Interviewer: The starting design is a nanobody against a DUF2283 domain-containing protein from Cyanobacteriota, with each chain numbered sequentially.

Target: MALTQSIEISRYLNIAKALQTVEQRSCWMMFDAEADVLYINFQNPAQAATDSEVTDDDVVIRYIGDQVIGLTILSVSQR

Starting nanobody: QVQLQESGGGLVQAGGSLRLSCAASGSISSLNSFGWYRQAPGKEREFVAGIIVERHTYYADSVKGRFTISRDNDTVYLQMNSLKPEDTAVYYCAADEDYAPARDEFMTYWGQGTQVTVSS

Predicted complex (target, then binder):
């Protein structure tokens, strides 16, 4: 994988620190700056949810059965 | 099976307004992300506006302040104001059951498109 000069490694080190405390050991993420949304999947490949809920904090928790399979975080810049 | 049908296109003079509608039929309560896209002749299809759930909206820079996406139950709308000749295109509605942003790779259902022509 090739990296460009515009990559600020320190920001990714902060992500690494945050990941040390999460229960999910593997995830796929896509940040859409135009939509201001962070789309996170805990399964590879991604699977369609069978159920969901939207928290008061504008986070969509996506499920298959009782298993959380992903998060859709809305309004990322407002956090 | 979900089907999407666009309507409201037509010919309008520059500076004018049009309102597009996208009616979803089938398993409508399962749709959670919608988008509007457009494709001019000889160009790639491009994103115009998106809505997640019923309230989280976002827009391409070229249409911000002029276009508004909204959702009322089974119907998604695109209000287009201050239209310019460069807005001339076929407009497509797209939708998905998941809560992903409205990008091509995430949208499962697509309408047939409706022509918008803006004359100078």
């Amino acid at each position: 994988m090739a990296l460009t000069q515009s990559i600020e490694i320190s920001r990714y080190l902060n992500i690494a620190k945050a990941l040390q405390t999460v229960e999910q050991r593997s995830c796929w993420m896509m940040f859409d700056a135009e939509a201001d949304v962070l789309y996170i999947n805990f399964q590879n490949p991604a699977q369609a949810a069978t159920d969901s809920e939207v928290t008061d904090d504008d986070v969509v928790i996506r499920y298959i059965g009782d298993q959380v399979i992903g998060l859709t975080i809305l309004s990322v810049s407002q956090r | 099976q979900v089907q999407l049908q666009e309507s409201g296109g037509g010919l309008v003079q520059a500076g004018g307004s049009l309102r597009l509608s996208c009616a979803a039929s089938g398993s409508i309560s399962s749709l959670n992300s919608f988008g509007w896209y457009r494709q001019a002749p000889g160009k790639e299809r491009e994103f115009v506006a998106g809505i997640i759930v019923e309230r989280h909206t976002y827009y391409a820079d070229s249409v911000k302040g002029r276009f508004t996406i909204s959702r009322d139950n089974d119907t998604v709308y695109l209000q287009m104001n201050s239209l310019k000749p460069e807005d001339t295109a076929v407009y497509y509605c797209a939708a998905d059951e998941d809560y992903a942003p409205a990008r091509d790779e995430f949208m499962t259902y697509w309408g047939q498109g409706t022509q918008v022509t803006v004359s100078s």

How does it sit?

Designer: Every structure and outcome here is computed, not measured. The nanobody lies across the target's strands and neighbouring loops. In CDR3, Tyr99 rests against the target's Ser52, Val60, Arg62 and Thr72, while Ala100, Pro101 and Phe106 gather around the target's Tyr39. Asp98 forms a salt bridge with the target's Arg62, and Arg103 with its Asp32 and Glu34. In CDR2, Ile52 and His56 cover the target's Val37 and Leu74.

Interviewer: The first trial changes CDR3: tyrosine 99 to aspartate, alanine 100 to asparagine and phenylalanine 106 to tyrosine. Should it keep, gain or lose binding?

Designer: It is predicted to keep it. Asp99 gives up the ring's contact with the target's Ser52 but forms a salt bridge with Arg62. Asn100 only grazes the target's Tyr39, and Tyr106 retains just Met30. Gains may offset losses. The starting design remains the current lead.

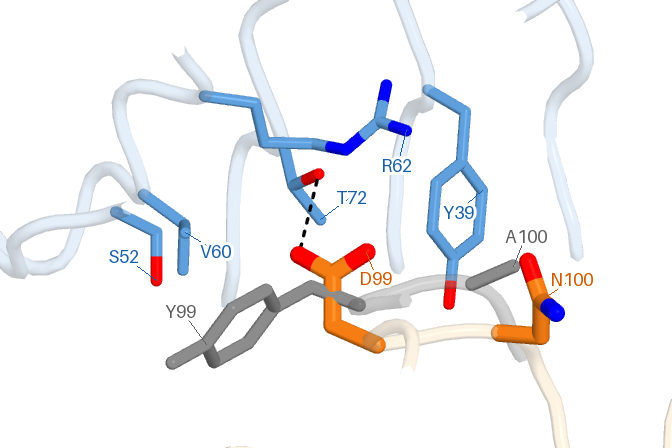
Tyrosine 99 to aspartate and alanine 100 to asparagine near the target's Tyr39 and Arg62, with old side chains gray, new ones orange and target residues blue. In every panel, a dashed line is a polar contact in that particular model; some don't hold up in repeat predictions, and the text doesn't count them.

Interviewer: Is binding better after arginine 55 to glutamate and tyrosine 58 to lysine in CDR2, plus tyrosine 99 to aspartate?

Designer: No, it is predicted to be worse, with no reliable pose. Arg55 pairs with the target's Asp58, which could repel a glutamate, and Tyr58 covers the target's Ala35. Asp99 is tolerated in the previous trial, so suspicion leans toward CDR2.

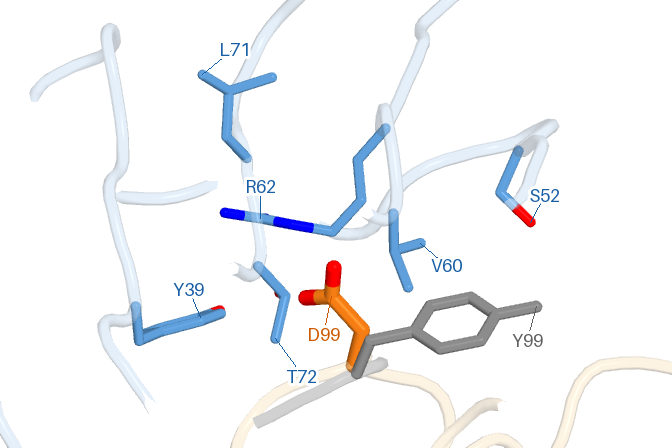
Tyrosine 99 to aspartate, laid onto the earlier pose, near the target's Val60, Arg62 and Thr72.

Interviewer: What would you anticipate from alanine 100 to valine, arginine 103 to lysine and phenylalanine 106 to glycine?

Designer: A predicted decline, and the placement becomes uncertain. Glycine removes a ring that lies against the target's Trp28, Met30 and Tyr39. Lysine keeps the charge but may not bridge Asp32 and Glu34 as arginine does. No single mutation can be blamed.

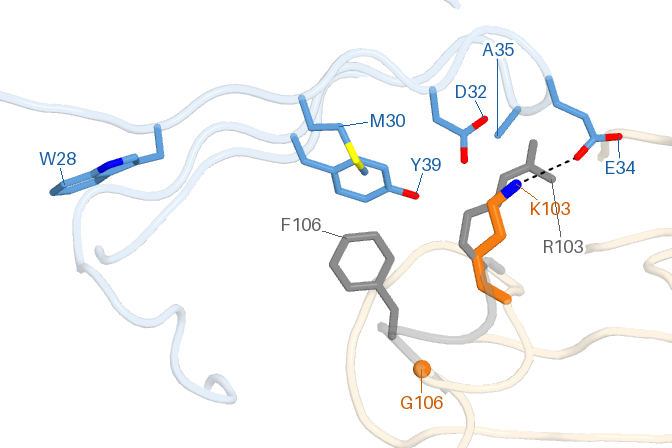
Arginine 103 to lysine and phenylalanine 106 to glycine near the target's Trp28, Met30, Asp32 and Glu34.

Interviewer: Would arginine 55 to asparagine, histidine 56 to valine and aspartate 98 to proline keep, gain or lose binding?

Designer: They are predicted to lose binding, leaving no dependable pose. The mutations remove the charges that pair with the target's Asp58 and Arg62, and valine cannot replace the histidine's hydrogen bond to the target's Ala35 backbone. Any of these could matter.

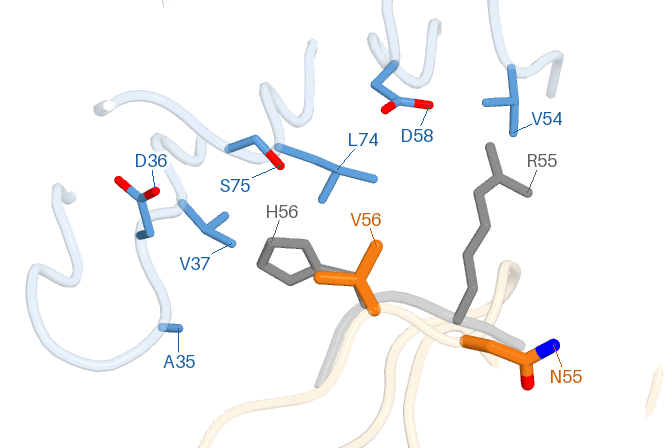
Histidine 56 to valine and arginine 55 to asparagine, laid onto the earlier pose, near the target's Ala35, Val37 and Asp58.

Interviewer: Is binding better after aspartate 98 to tyrosine, tyrosine 99 to aspartate and arginine 103 to asparagine?

Designer: It comes out worse in the prediction, without a clear docking position. Asp99 might take over pairing with the target's Arg62, but short, neutral asparagine cannot replace the salt bridges to the target's Asp32 and Glu34.

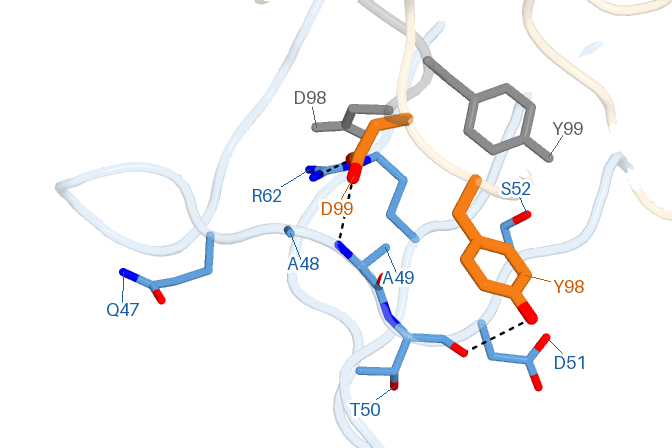
Tyrosine 99 to aspartate and aspartate 98 to tyrosine near the target's Ala49, Ser52 and Arg62.

Interviewer: What do you expect from arginine 103 to tyrosine with phenylalanine 106 to serine?

Designer: A decline in computed binding, again with no trustworthy pose. The binder loses both the charge facing the target's acidic pair and the ring covering its Met30, and either loss could be responsible.

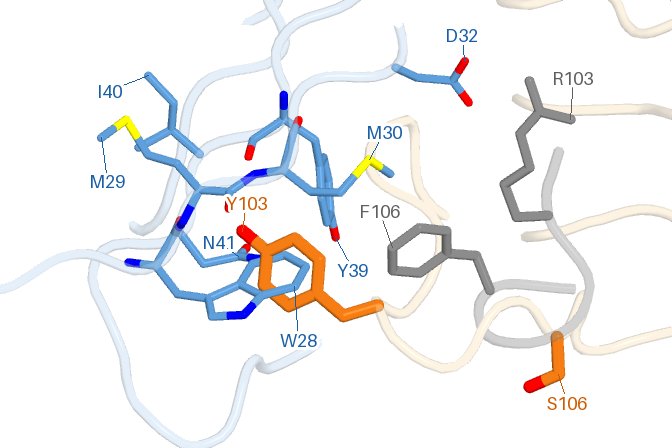
Arginine 103 to tyrosine and phenylalanine 106 to serine, laid onto the earlier pose, near the target's Trp28, Met30, Asp32 and Tyr39.

Interviewer: Does glutamate 97 to serine, in CDR3, keep, gain or lose binding?

Designer: It likely keeps it. Glu97 has no stable contact, and serine just brushes the target's Ala48 and Ala49. The pose shifts, bringing the binder's CDR1 against the target's Thr50 and Ser52 while Asp98 leaves Tyr39. That looks like an even trade, and the current lead stays.

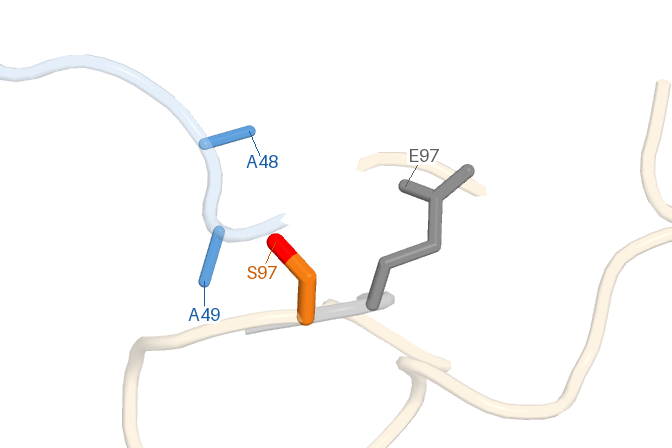
Glutamate 97 to serine beside the target's Ala48 and Ala49.

Interviewer: Is binding better after phenylalanine 34 to valine in CDR1 and alanine 100 to isoleucine?

Designer: Yes, it is predicted to be better, and this becomes the current lead. Isoleucine meets the target's Tyr39, as alanine does, but offers the ring more nonpolar surface. The binder's Pro101 gains the target's Val37, while Phe106 loses Tyr39. Position 34 has no steady contact either way, though it could contribute indirectly.

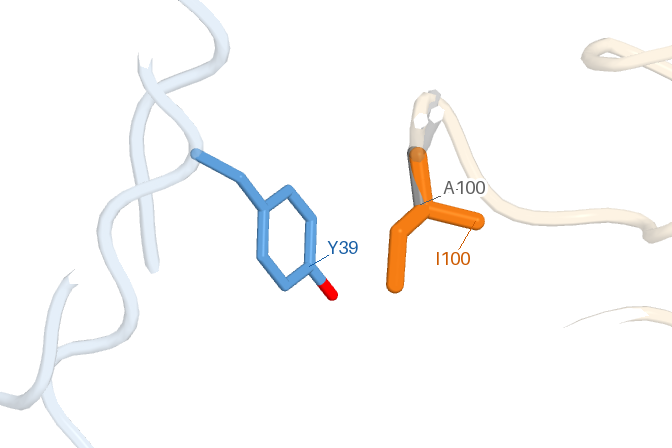
Alanine 100 to isoleucine beside the target's Tyr39.

Interviewer: What would you anticipate from alanine 102 to proline, in CDR3?

Designer: A large predicted decline, with no convincing pose. Ala102 makes no lasting contact, so lost contacts do not explain it. A second proline directly after Pro101 may force the loop into an unsuitable shape.

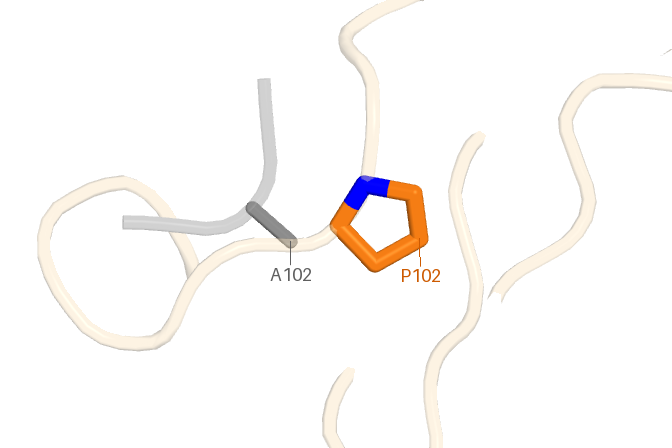
Alanine 102 to proline, with no target residue close enough to draw.

Interviewer: Would arginine 103 to tyrosine, alone, keep, gain or lose binding?

Designer: It is expected to lose a great deal, and no pose is well supported. A neutral ring cannot form arginine's salt bridges with the target's Asp32 and Glu34. With the mutation isolated, this is good evidence that the arginine matters.

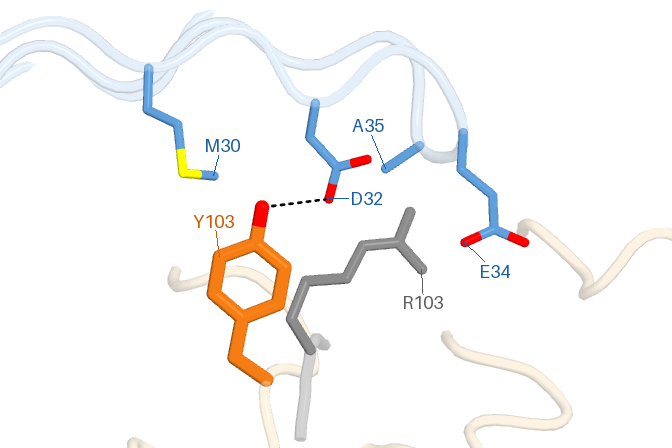
Arginine 103 to tyrosine near the target's Met30, Asp32 and Glu34.

Interviewer: Is binding better after serine 33 to threonine in CDR1, valine 53 to glycine in CDR2 and phenylalanine 106 to tyrosine?

Designer: Better, the prediction says, making this the current lead. Tyr106 keeps the target's Met30 and restores contact with Tyr39. Neither Thr33 nor Gly53 steadily touches the target, and Val53 hardly does beforehand. The binder's Asp98 gains a hydrogen bond to the target's Ala49 backbone, while Tyr99 reaches Val54 but loses its Ser52 hydrogen bond and Arg62 contact. Tyr106 also appears in the unchanged first trial, so the credit stays with the group.

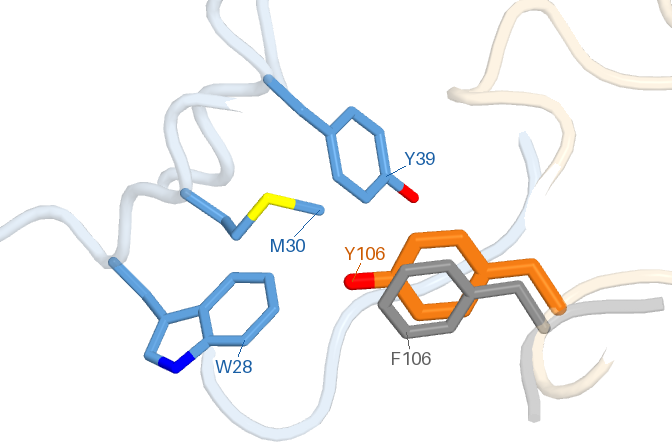
Phenylalanine 106 to tyrosine near the target's Trp28, Met30 and Tyr39.

Interviewer: What do you expect from histidine 56 to methionine with tyrosine 99 to tryptophan?

Designer: A steep predicted decline, with the placement unresolved. Methionine cannot donate the histidine's hydrogen bond to the target's Ala35 backbone, and tryptophan must fit a larger ring against the target's Val54, Val60 and Thr72. This trial cannot separate the two.

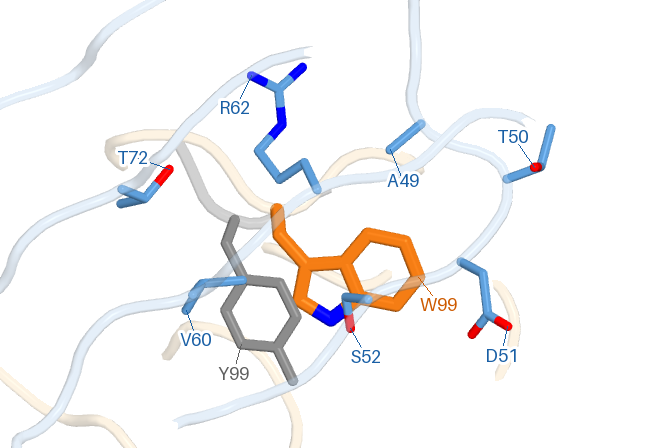
Tyrosine 99 to tryptophan near the target's Ser52, Val60, Arg62 and Thr72.

Interviewer: Would isoleucine 52 to valine, tyrosine 99 to proline and tyrosine 106 to arginine keep, gain or lose binding?

Designer: They likely lose much of it, and no credible pose emerges. Valine shortens the reach toward the target's Leu74, and arginine brings charge to its Met30 and Tyr39. Proline removes the ring at 99 and, lacking an amide hydrogen, may disrupt the backbone hydrogen bond to the target's Thr72.

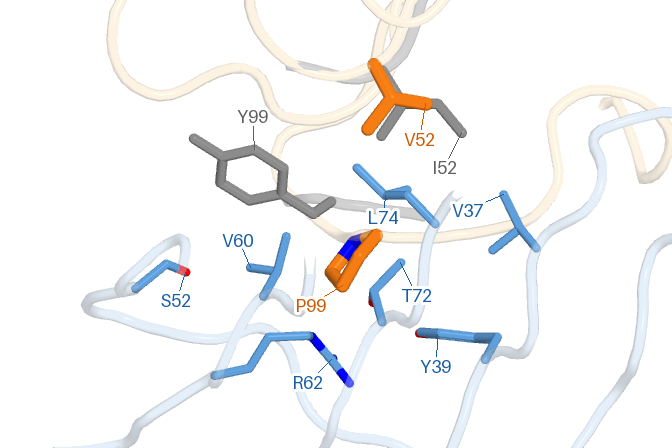
Tyrosine 99 to proline and isoleucine 52 to valine, laid onto the earlier pose, near the target's Val60, Thr72 and Leu74.

Interviewer: Is binding better after aspartate 104 to glutamate, in CDR3?

Designer: Yes, computed binding improves, and this is now the current lead. Neither side chain holds a contact with the target, so the contacts offer no explanation. An effect on loop shape is only a guess.

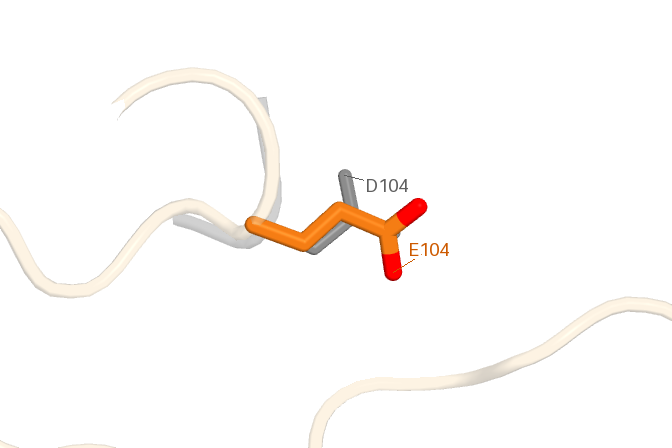
Aspartate 104 to glutamate, with no target residue within drawing range.

Interviewer: What would you anticipate from tyrosine 59 to alanine in CDR2, tyrosine 99 to tryptophan and tyrosine 106 to glutamate?

Designer: A predicted decline. Trp99 keeps the backbone hydrogen bond to the target's Thr72 and adds a hydrogen bond to Ser52, so it can apparently fit. Position 59 only skims the target's Glu34 either way. Glu106 lets go of the target's Met30 and Tyr39, a plausible cause, though Ile52 also loses the target's Leu74.

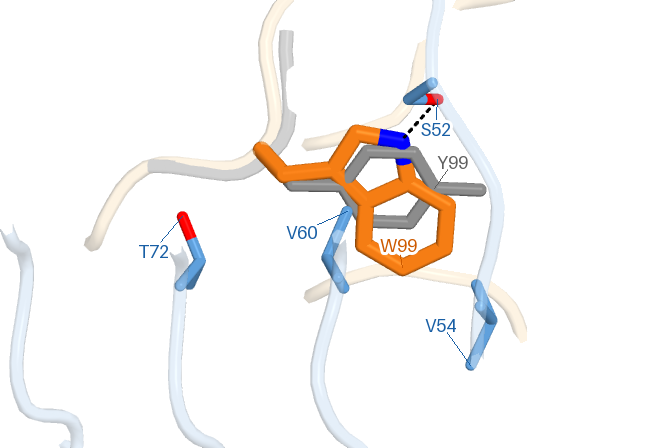
Tyrosine 99 to tryptophan among the target's Ser52, Val54, Val60 and Thr72.

Interviewer: Does alanine 102 to proline with methionine 107 to leucine, both in CDR3, keep, gain or lose binding?

Designer: It is predicted to lose heavily. Pro102 grazes the target's Asp32 and Tyr39, and position 107 stays out of contact. Ile100 trades its packing against Tyr39 for a backbone hydrogen bond, and Pro101 leaves Asp32. That fits a distorted loop, especially as Pro102 also does badly alone.

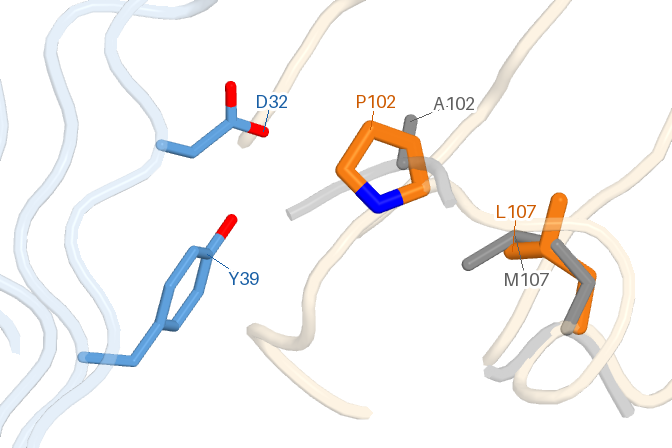
Alanine 102 to proline and methionine 107 to leucine, with the target's Asp32 and Tyr39.

Interviewer: Is binding better after tyrosine 58 to glycine with methionine 107 to leucine?

Designer: No, it is predicted to be far worse. Glycine leaves the target's Glu34 and Ala35 almost uncovered, and Tyr106 loses the target's Tyr39. A new backbone hydrogen bond between Tyr59 and the target's Glu34 apparently cannot compensate. The missing ring is a natural suspect, but Leu107, though out of contact, is never tried alone.

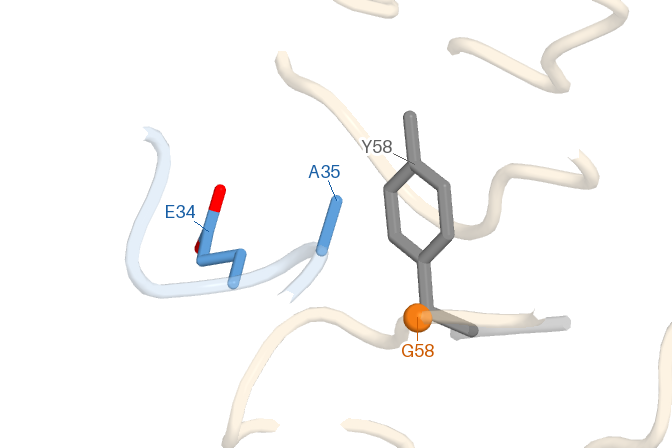
Tyrosine 58 to glycine beside the target's Glu34 and Ala35.

Interviewer: Which design is best overall?

Designer: The current lead, carrying Thr33, Val34, Gly53, Ile100, Glu104 and Tyr106. It is predicted to bind far better than the start, with moderate confidence in the modelled interface.

Its sequence: QVQLQESGGGLVQAGGSLRLSCAASGSISSLNTVGWYRQAPGKEREFVAGIIGERHTYYADSVKGRFTISRDNDTVYLQMNSLKPEDTAVYYCAADEDYIPAREEYMTYWGQGTQVTVSS

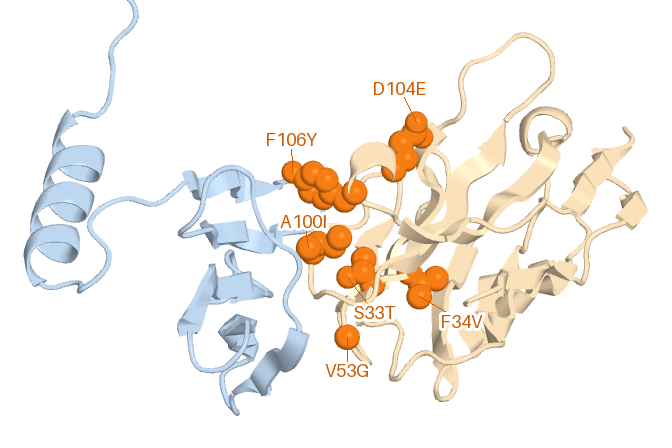
The final complex, with the target pale blue, the binder pale orange and the side chains that differ from the start as orange spheres.

Interviewer: What does this target want from a binder?

Designer: The predictions favor nonpolar cover over the target's Met30 and Tyr39, supplied by Ile100, Pro101 and an aromatic ring at 106. They favor complementary charges on either side: Arg103 against the target's Asp32, and Asp98 against its Arg62. Tyr99 suits the target's Val54, Val60 and Thr72, though that position seems to tolerate some change. In CDR2, the best design keeps Ile52 on the target's Leu74, His56 hydrogen bonded to Ala35 and Ser75, and Tyr58 over Glu34 and Ala35.

The clearest things to avoid are proline at 102 and tyrosine in place of Arg103. Small or charged residues at 106, and replacements for His56 or Tyr58, also fare poorly, though only in combinations. Finally, the predictions favor glutamate over aspartate at 104, so positions that make no steady contact deserve attention too.